# Minibinder variants against a bacterial NifU-like domain protein

The target is a bacterial NifU-like domain protein.

Target sequence: MYSKQVMEHFTRPRNVGYIDNPSVAIQYGDPTCGDCLLVFLLIEEDVIRDMKYKVLGCAAAIATASITSEMAIGRTLEQAMELTEKEVAVALGGLPPQKMHCSNLAVGALKAALRVYLAGDNPPDAVVSARGRASNHPPESDC

Starting binder: SFKFKFMLDRQQKYDLMKEYVDELKDLYTDEEIIDIVHYIMFEQFYVNIDDDEFDAIMKEILSQ

Predicted complex (target, then binder):
């Protein structure tokens, strides 16, 4: 059974969408194998000014993407890199044990977007594909 | 300026929509559930679904 915070962010998610001319845009995950998240960041003066996303996933994945976007906006890049999956789960009032991995999608996607931005590999009008660190494997198993 | 769409087959769409309905059915009316799931499929996801397929799948799920 999901908390009130999970249900609120699942049914009324915040910050769903795109950013025109973003500082960085990434795809995290593979929609053919499971959950996937598009993340768009607007970064000005080392601060996340805005975050938008689209998420394919279960209710917990939707809720974690929503609250992660709220927690990320207004942080410096250093502060955003320190955000943890546990902090997101706590902010949602907890997650069922079998859904704890859903916070990895949103937090992982945020950090992947920050790494792409800092590396300077941001072609205009393109979404950069990124993969999680835990997925070191052959192509057929990289979900 | 970004065009992005998640490409799912019908069974994948059904399974996701069924899972969402199951989370909502004890809390919301059928009309509210339709609105919430419609938002998920058309706004959270940019999936390869139109209103005819959405209505057909929701009718299957809600008739059970």
């Amino acid at each position: 059974m999901y908390s009130k915070q999970v249900m609120e962010h699942f049914t009324r998610p915040r910050n769903v969408g795109y950013i025109d001319n973003p500082s960085v845009a990434i795809q995290y995950g593979d929609p053919t194998c499971g959950d996937c998240l598009l993340v768009f960041l607007l970064i000005e003066e080392d601060v996340i000014r805005d975050m938008k996303y689209k998420v394919l996933g279960c209710a917990a994945a939707i809720a974690t993407a929503s609250i992660t976007s709220e927690m990320a906006i207004g942080r410096t890049l250093e502060q955003a890199m320190e955000l943890t999956e546990k902090e997101v789960a706590v902010a949602l009032g907890g997650l069922p044990p079998q859904k704890m991995h859903c916070s990895n999608l949103a937090v992982g996607a945020l950090k992947a977007a920050l790494r792409v931005y800092l590396a300077g590999d941001n072609p205009p009008d393109a979404v950069v594909s990124a993969r999680g660190r835990a997925s070191n494997h052959p192509p057929e198993s990289d979900c | 300026s970004f065009k992005f769409k998640f490409m799912l087959d019908r069974q994948q769409k059904y399974d996701l929509m069924k899972e969402y309905v199951d989370e909502l059915k004890d809390l919301y009316t059928d009309e509210e559930i339709i609105d919430i799931v419609h938002y998920i499929m058309f706004e959270q996801f940019y999936v390869n679904i139109d209103d005819d397929e959405f209505d057909a799948i929701m009718k299957e799920i809600l008739s059970q």

All structures and effects here are computed rather than measured, with each outcome drawn from a comparison of predicted interfaces.

## Round 1: Phe4Met + Glu19Met

Compared with the starting binder, the one carrying Phe4Met + Glu19Met shows a large loss of predicted affinity. Originally, the binder's loop residue Phe4 rests against target Gln27 and Leu38, while Glu19 in helix 1 forms a salt bridge with target Lys99. The variant cannot be placed reliably, and neither mutation can be blamed alone. The start remains the working design.

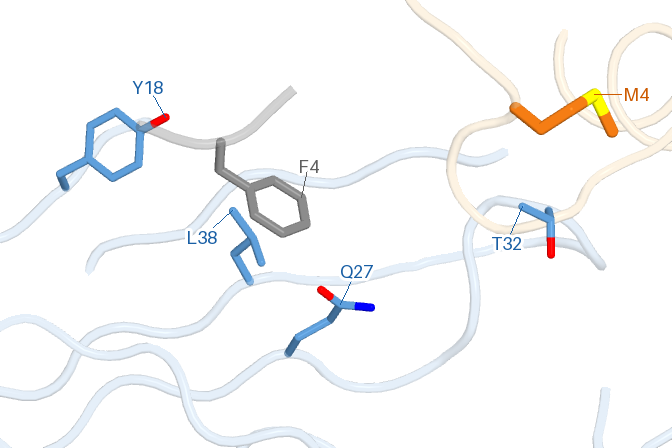
Phe4Met, overlaid on the earlier pose, with the old side chain gray, the new one orange, and target Tyr18, Gln27, Thr32 and Leu38 blue. The close-ups each come from a single predicted structure, whose polar contacts are dashed; only those that persist from model to model count as bonds in the text.

## Round 2: Glu19Trp

The predicted effect of Glu19Trp on binding is strongly detrimental. The indole lies against target Gly57, Cys58, Asp142 and Cys143, but the salt bridge to target Lys99 is gone. Elsewhere, binder Leu27 gains target Met7, while Phe4 and Leu8 lose target Gln27 and Leu56, respectively. The added packing probably cannot replace the charge pair, and Glu19 stays.

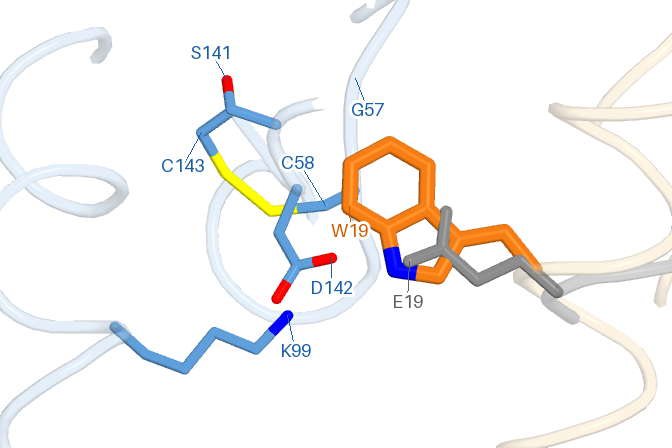
Glu19Trp with target Gly57, Cys58, Lys99, Asp142 and Cys143.

## Round 3: Phe45Tyr

In silico, the Phe45Tyr variant's affinity declines relative to the working design. Either ring at this loop position contacts target Val55 and Leu56. The new hydroxyl adds a hydrogen bond to the backbone of target Gly57, and binder Phe6 picks up target Leu38. These contacts don't explain the decline, and the mutation is dropped.

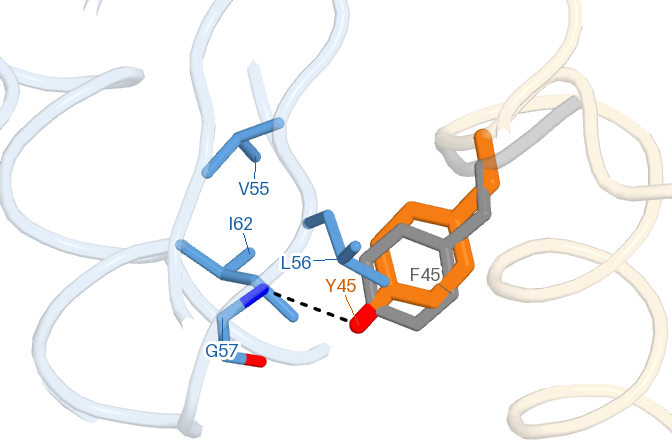
Phe45Tyr with target Val55, Leu56, Gly57 and Ile62.

## Round 4: Glu23Asp + Tyr46Pro

Glu23Asp + Tyr46Pro is predicted to yield a tighter binder. In helix 1, Glu23 leans on target Tyr2, whereas the shorter Asp only grazes target Tyr2, Met7, Phe10 and Ala59. In the loop after helix 2, Tyr46 has no consistent partner, but Pro sits against target Lys54. Binder Leu27 gains target Met7, while Phe4 loses target Gln27, and Phe6 and Leu8 lose target Leu56.

Proline may help by stiffening the loop, though the two contributions cannot be separated. Both mutations enter the working design.

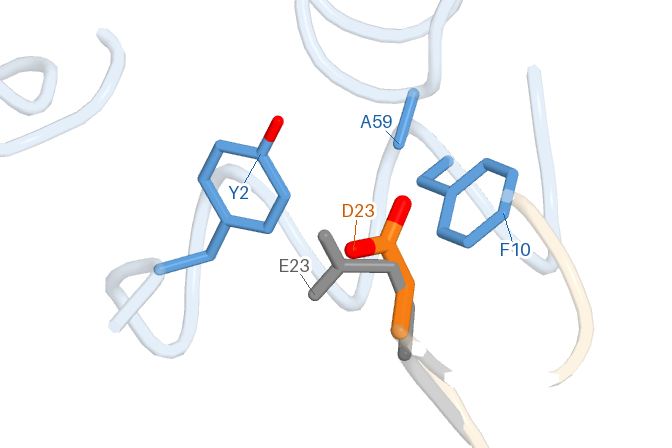
Glu23Asp with target Tyr2, Phe10 and Ala59.

## Round 5: Glu43Gln

For Glu43Gln, the computed binding verdict is neutral. This helix 2 residue hydrogen-bonds to target Lys54 through its backbone in both versions, which would explain why the side chain's charge seems dispensable. Glu43 is retained.

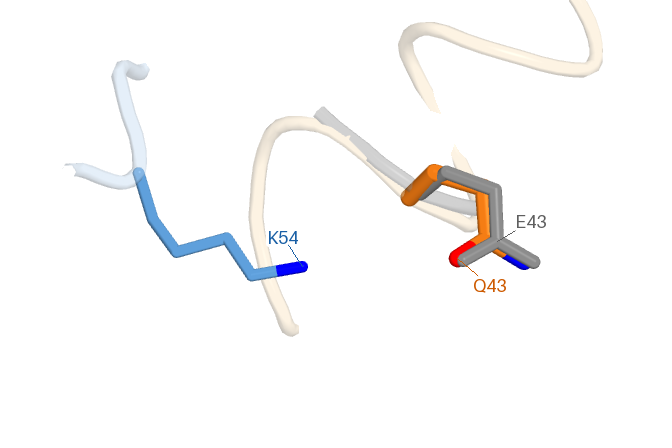
Glu43Gln with target Lys54.

## Round 6: Glu19Trp + Tyr20Leu

When binding is modelled for Glu19Trp + Tyr20Leu, the result is a large loss relative to the working design. Tyr20 in helix 1 nestles against target Phe10, Cys58 and Ile62 and hydrogen-bonds to the backbone of target Gly57. Leucine, lacking both ring and hydroxyl, merely brushes Gly57 and Cys58. Trp19 trades the salt bridge for contact with target Cys58, and binder Phe45 loses target Lys54.

Since Glu19Trp is already damaging alone, the cost of Tyr20Leu is unclear. Neither is kept.

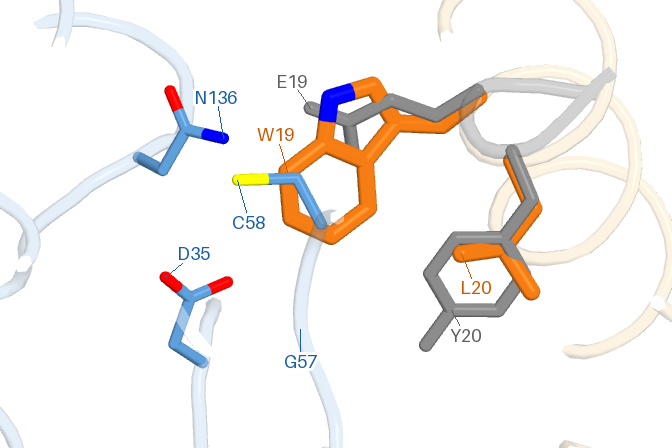
Glu19Trp + Tyr20Leu, with the old binder overlaid on the new pose, beside target Asp35, Gly57, Cys58 and Asn136.

## Round 7: Leu24Tyr

Against the working design, the binder carrying Leu24Tyr shows a steep drop in predicted affinity. Leu24 in helix 1 makes hydrophobic contact with target Phe10. A larger, more polar tyrosine may not fit there, but the variant has no dependable modelled placement to confirm this. Leu24 stays.

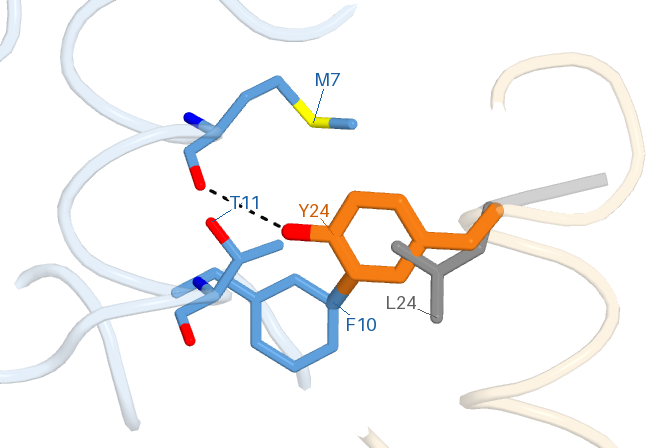
Leu24Tyr with target Met7, Phe10 and Thr11.

## Round 8: Ile40Met

The modelled effect of Ile40Met on binding is neutral. Ile40 in helix 2 touches target Phe10 and Ile62. Methionine keeps only Phe10, while binder Gln44 takes up the Ile62 contact, perhaps compensating. The working design keeps Ile40.

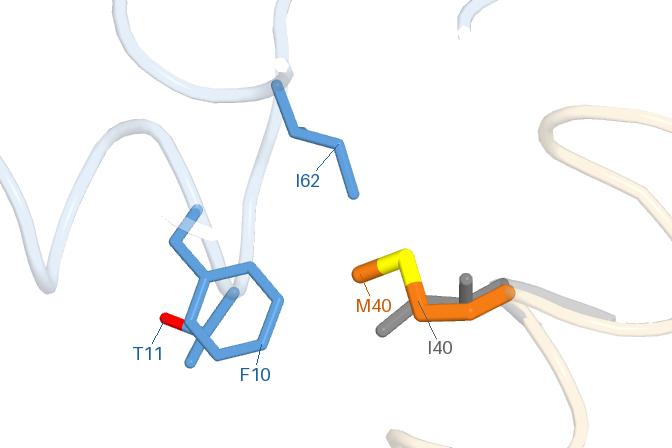
Ile40Met with target Phe10, Thr11 and Ile62.

## Round 9: Asp23Met

The Asp23Met variant's computed affinity falls below that of the working design. Methionine presses against target Tyr2, Phe10 and Ala59, which aspartate only skims. However, binder Leu27 loses target Met7, and binder Phe45 loses target Cys36. Filling this space may shift the binder at the expense of other contacts, and Asp23 stays.

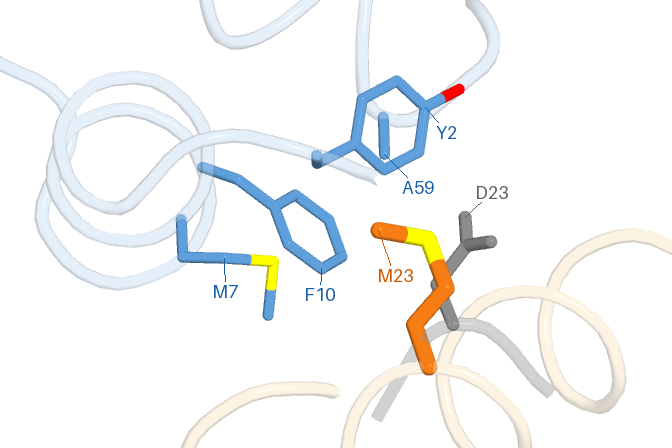
Asp23Met with target Tyr2, Met7, Phe10 and Ala59.

## Round 10: Lys3His

Lys3His yields a binder predicted to match the working design. Lys3, in the N-terminal loop, lies against target Tyr18, while histidine finds no lasting partner. That contact appears to contribute little, and the mutation is not adopted.

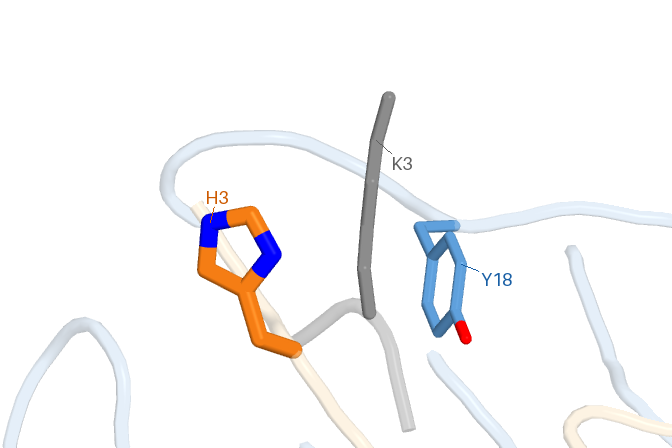
Lys3His with target Tyr18.

## Round 11: Gln44Val

For Gln44Val, the predicted binding verdict is favorable. At the end of helix 2, Gln44 contacts target Val16 and Val55. Valine sits against target Ile62, and its backbone hydrogen-bonds to that of Val55. A compact hydrophobic side chain plausibly suits this nonpolar patch and lets the main chain approach the target strand. Val44 joins the working design.

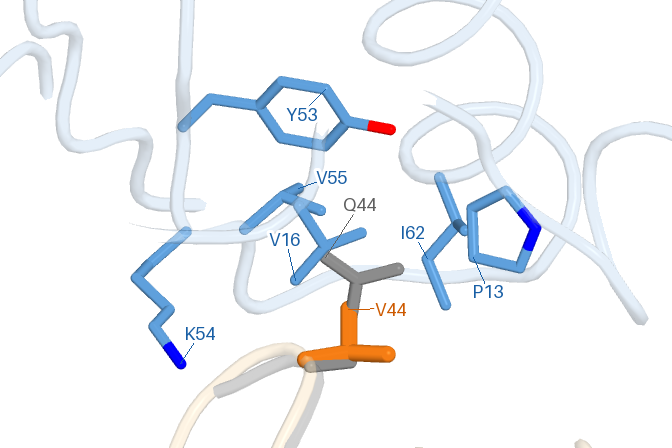
Gln44Val with target Pro13, Val16, Val55 and Ile62.

## Round 12: Lys3Asn

Modelled binding for Lys3Asn comes out level with the working design. Lys3 now only grazes target Tyr18, and asparagine makes no persistent contact, again suggesting a peripheral position. Lys3 remains.

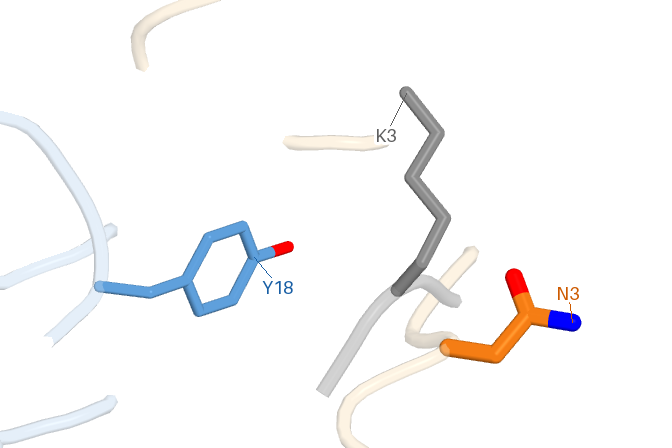
Lys3Asn with target Tyr18.

## Round 13: Phe45Ser

Compared with the working design, the binder carrying Phe45Ser shows a gain in predicted affinity. Phe45 covers target Cys36, Lys54, Val55 and Leu56. Serine keeps the Leu56 contact and hydrogen-bonds to the Val55 backbone, while binder Phe6 gains target Lys54, Val55 and Leu56.

A small polar residue may satisfy the strand's backbone while making room for Phe6. That would also fit round 3, where tyrosine adds a hydrogen bond but frees no space. Ser45 is carried forward.

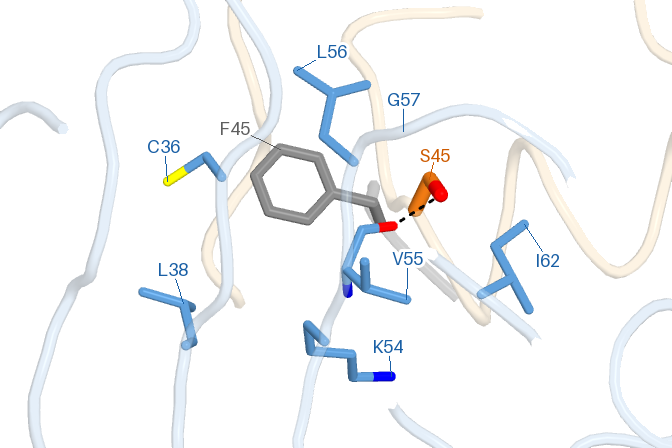
Phe45Ser with target Cys36, Lys54, Val55 and Leu56.

## Round 14: Tyr39Thr + Pro46Ile

The expected effect of Tyr39Thr + Pro46Ile on binding is neutral. Tyr39 in helix 2 rests on target Pro13, a contact the shorter threonine gives up. Isoleucine meets target Lys54 as proline does, and binder Phe2 gains target Val127. Proline's rigidity may therefore be inessential, although opposing effects could cancel. Neither mutation is kept.

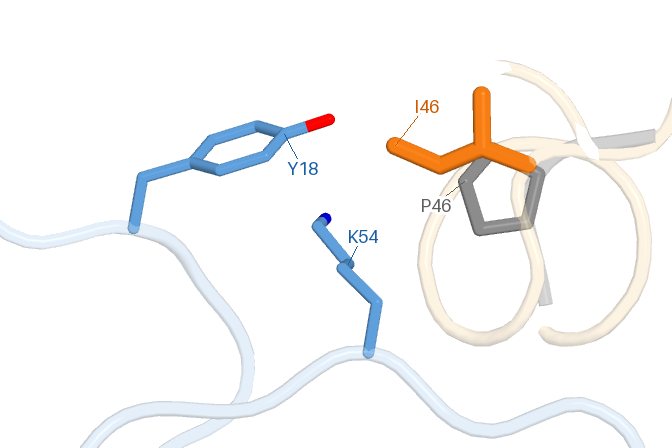
Pro46Ile with target Tyr18 and Lys54.

## Round 15: Asp9Thr + Tyr39Asn

In silico, the affinity of Asp9Thr + Tyr39Asn is on par with the working design. Loop position 9 has no stable target contact with either residue, and Asn39 lets go of target Pro13. Binder Phe2 gains a backbone hydrogen bond to target Tyr18, while Phe6 loses target Lys54. The Tyr39 ring again looks replaceable, but the working design is unchanged.

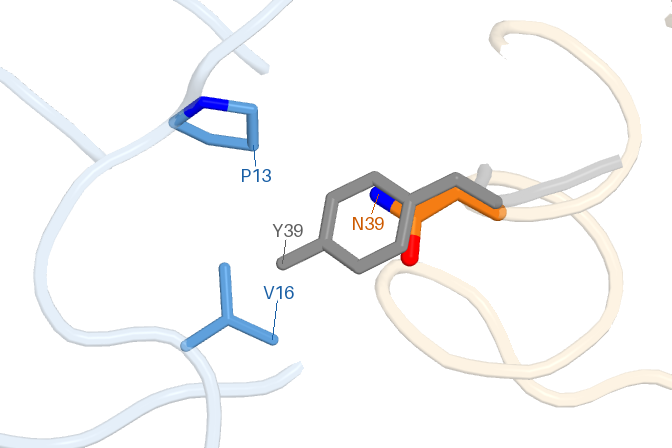
Tyr39Asn with target Pro13 and Val16.

## Round 16: Leu16Val

Leu16Val gives a binder computed to be equivalent to the working design. Leu16 in helix 1 lightly touches target Leu56 and Gly57, and valine just reaches Gly57. There is probably little packing to lose, and Leu16 stays.

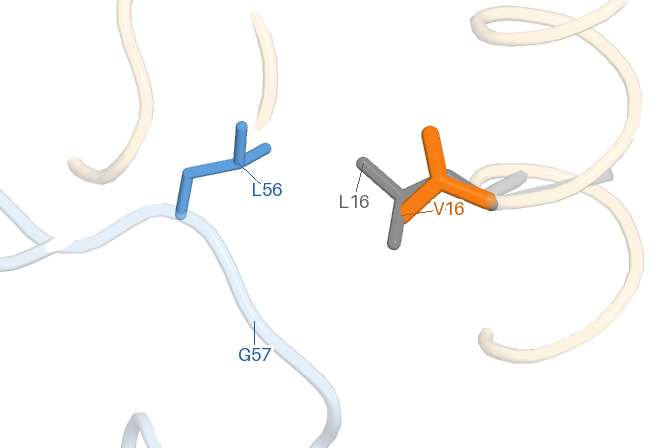
Leu16Val with target Leu56 and Gly57.

## The resulting design

The best design overall carries Glu23Asp + Gln44Val + Phe45Ser + Tyr46Pro. Its predicted binding is far better than the start's, and its interface is modelled with confidence.

Final sequence: SFKFKFMLDRQQKYDLMKEYVDDLKDLYTDEEIIDIVHYIMFEVSPVNIDDDEFDAIMKEILSQ

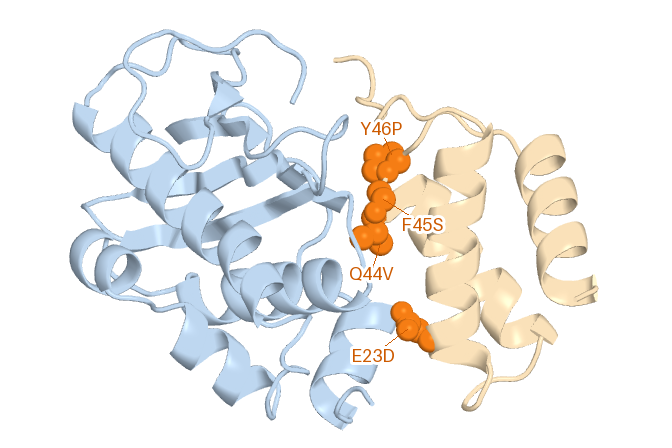
The whole final complex, with the target pale blue, the binder pale orange, and side chains that differ from the start as orange spheres.

## What this target wants from a binder

The predictions favor a hydrophobic face around target Phe10 and Ile62, supplied by binder Tyr20, Leu24 and Ile40, with Tyr20 also bonding to the backbone of target Gly57. They favor keeping the acidic Glu19 opposite target Lys99, as every variant lacking it fares far worse.

Along the target strand from Lys54 to Leu56, the preference is for small binder residues and hydrogen bonds to the backbone: compact, nonpolar Val44 and polar Ser45, with Phe6 providing aromatic cover. Binder Asp23 and Pro46 are favored as a pair, while positions 3, 9, 16, 39, 40, 43 and 46 tolerate the later substitutions tried, some only in combination.

The changes to avoid in the binder are tryptophan at 19, methionine at 23, tyrosine at 24 or 45, and the pairs Phe4Met + Glu19Met and Glu19Trp + Tyr20Leu. Several of these add local contacts yet weaken predicted binding, so judge a side chain by what it displaces as well as by what it touches.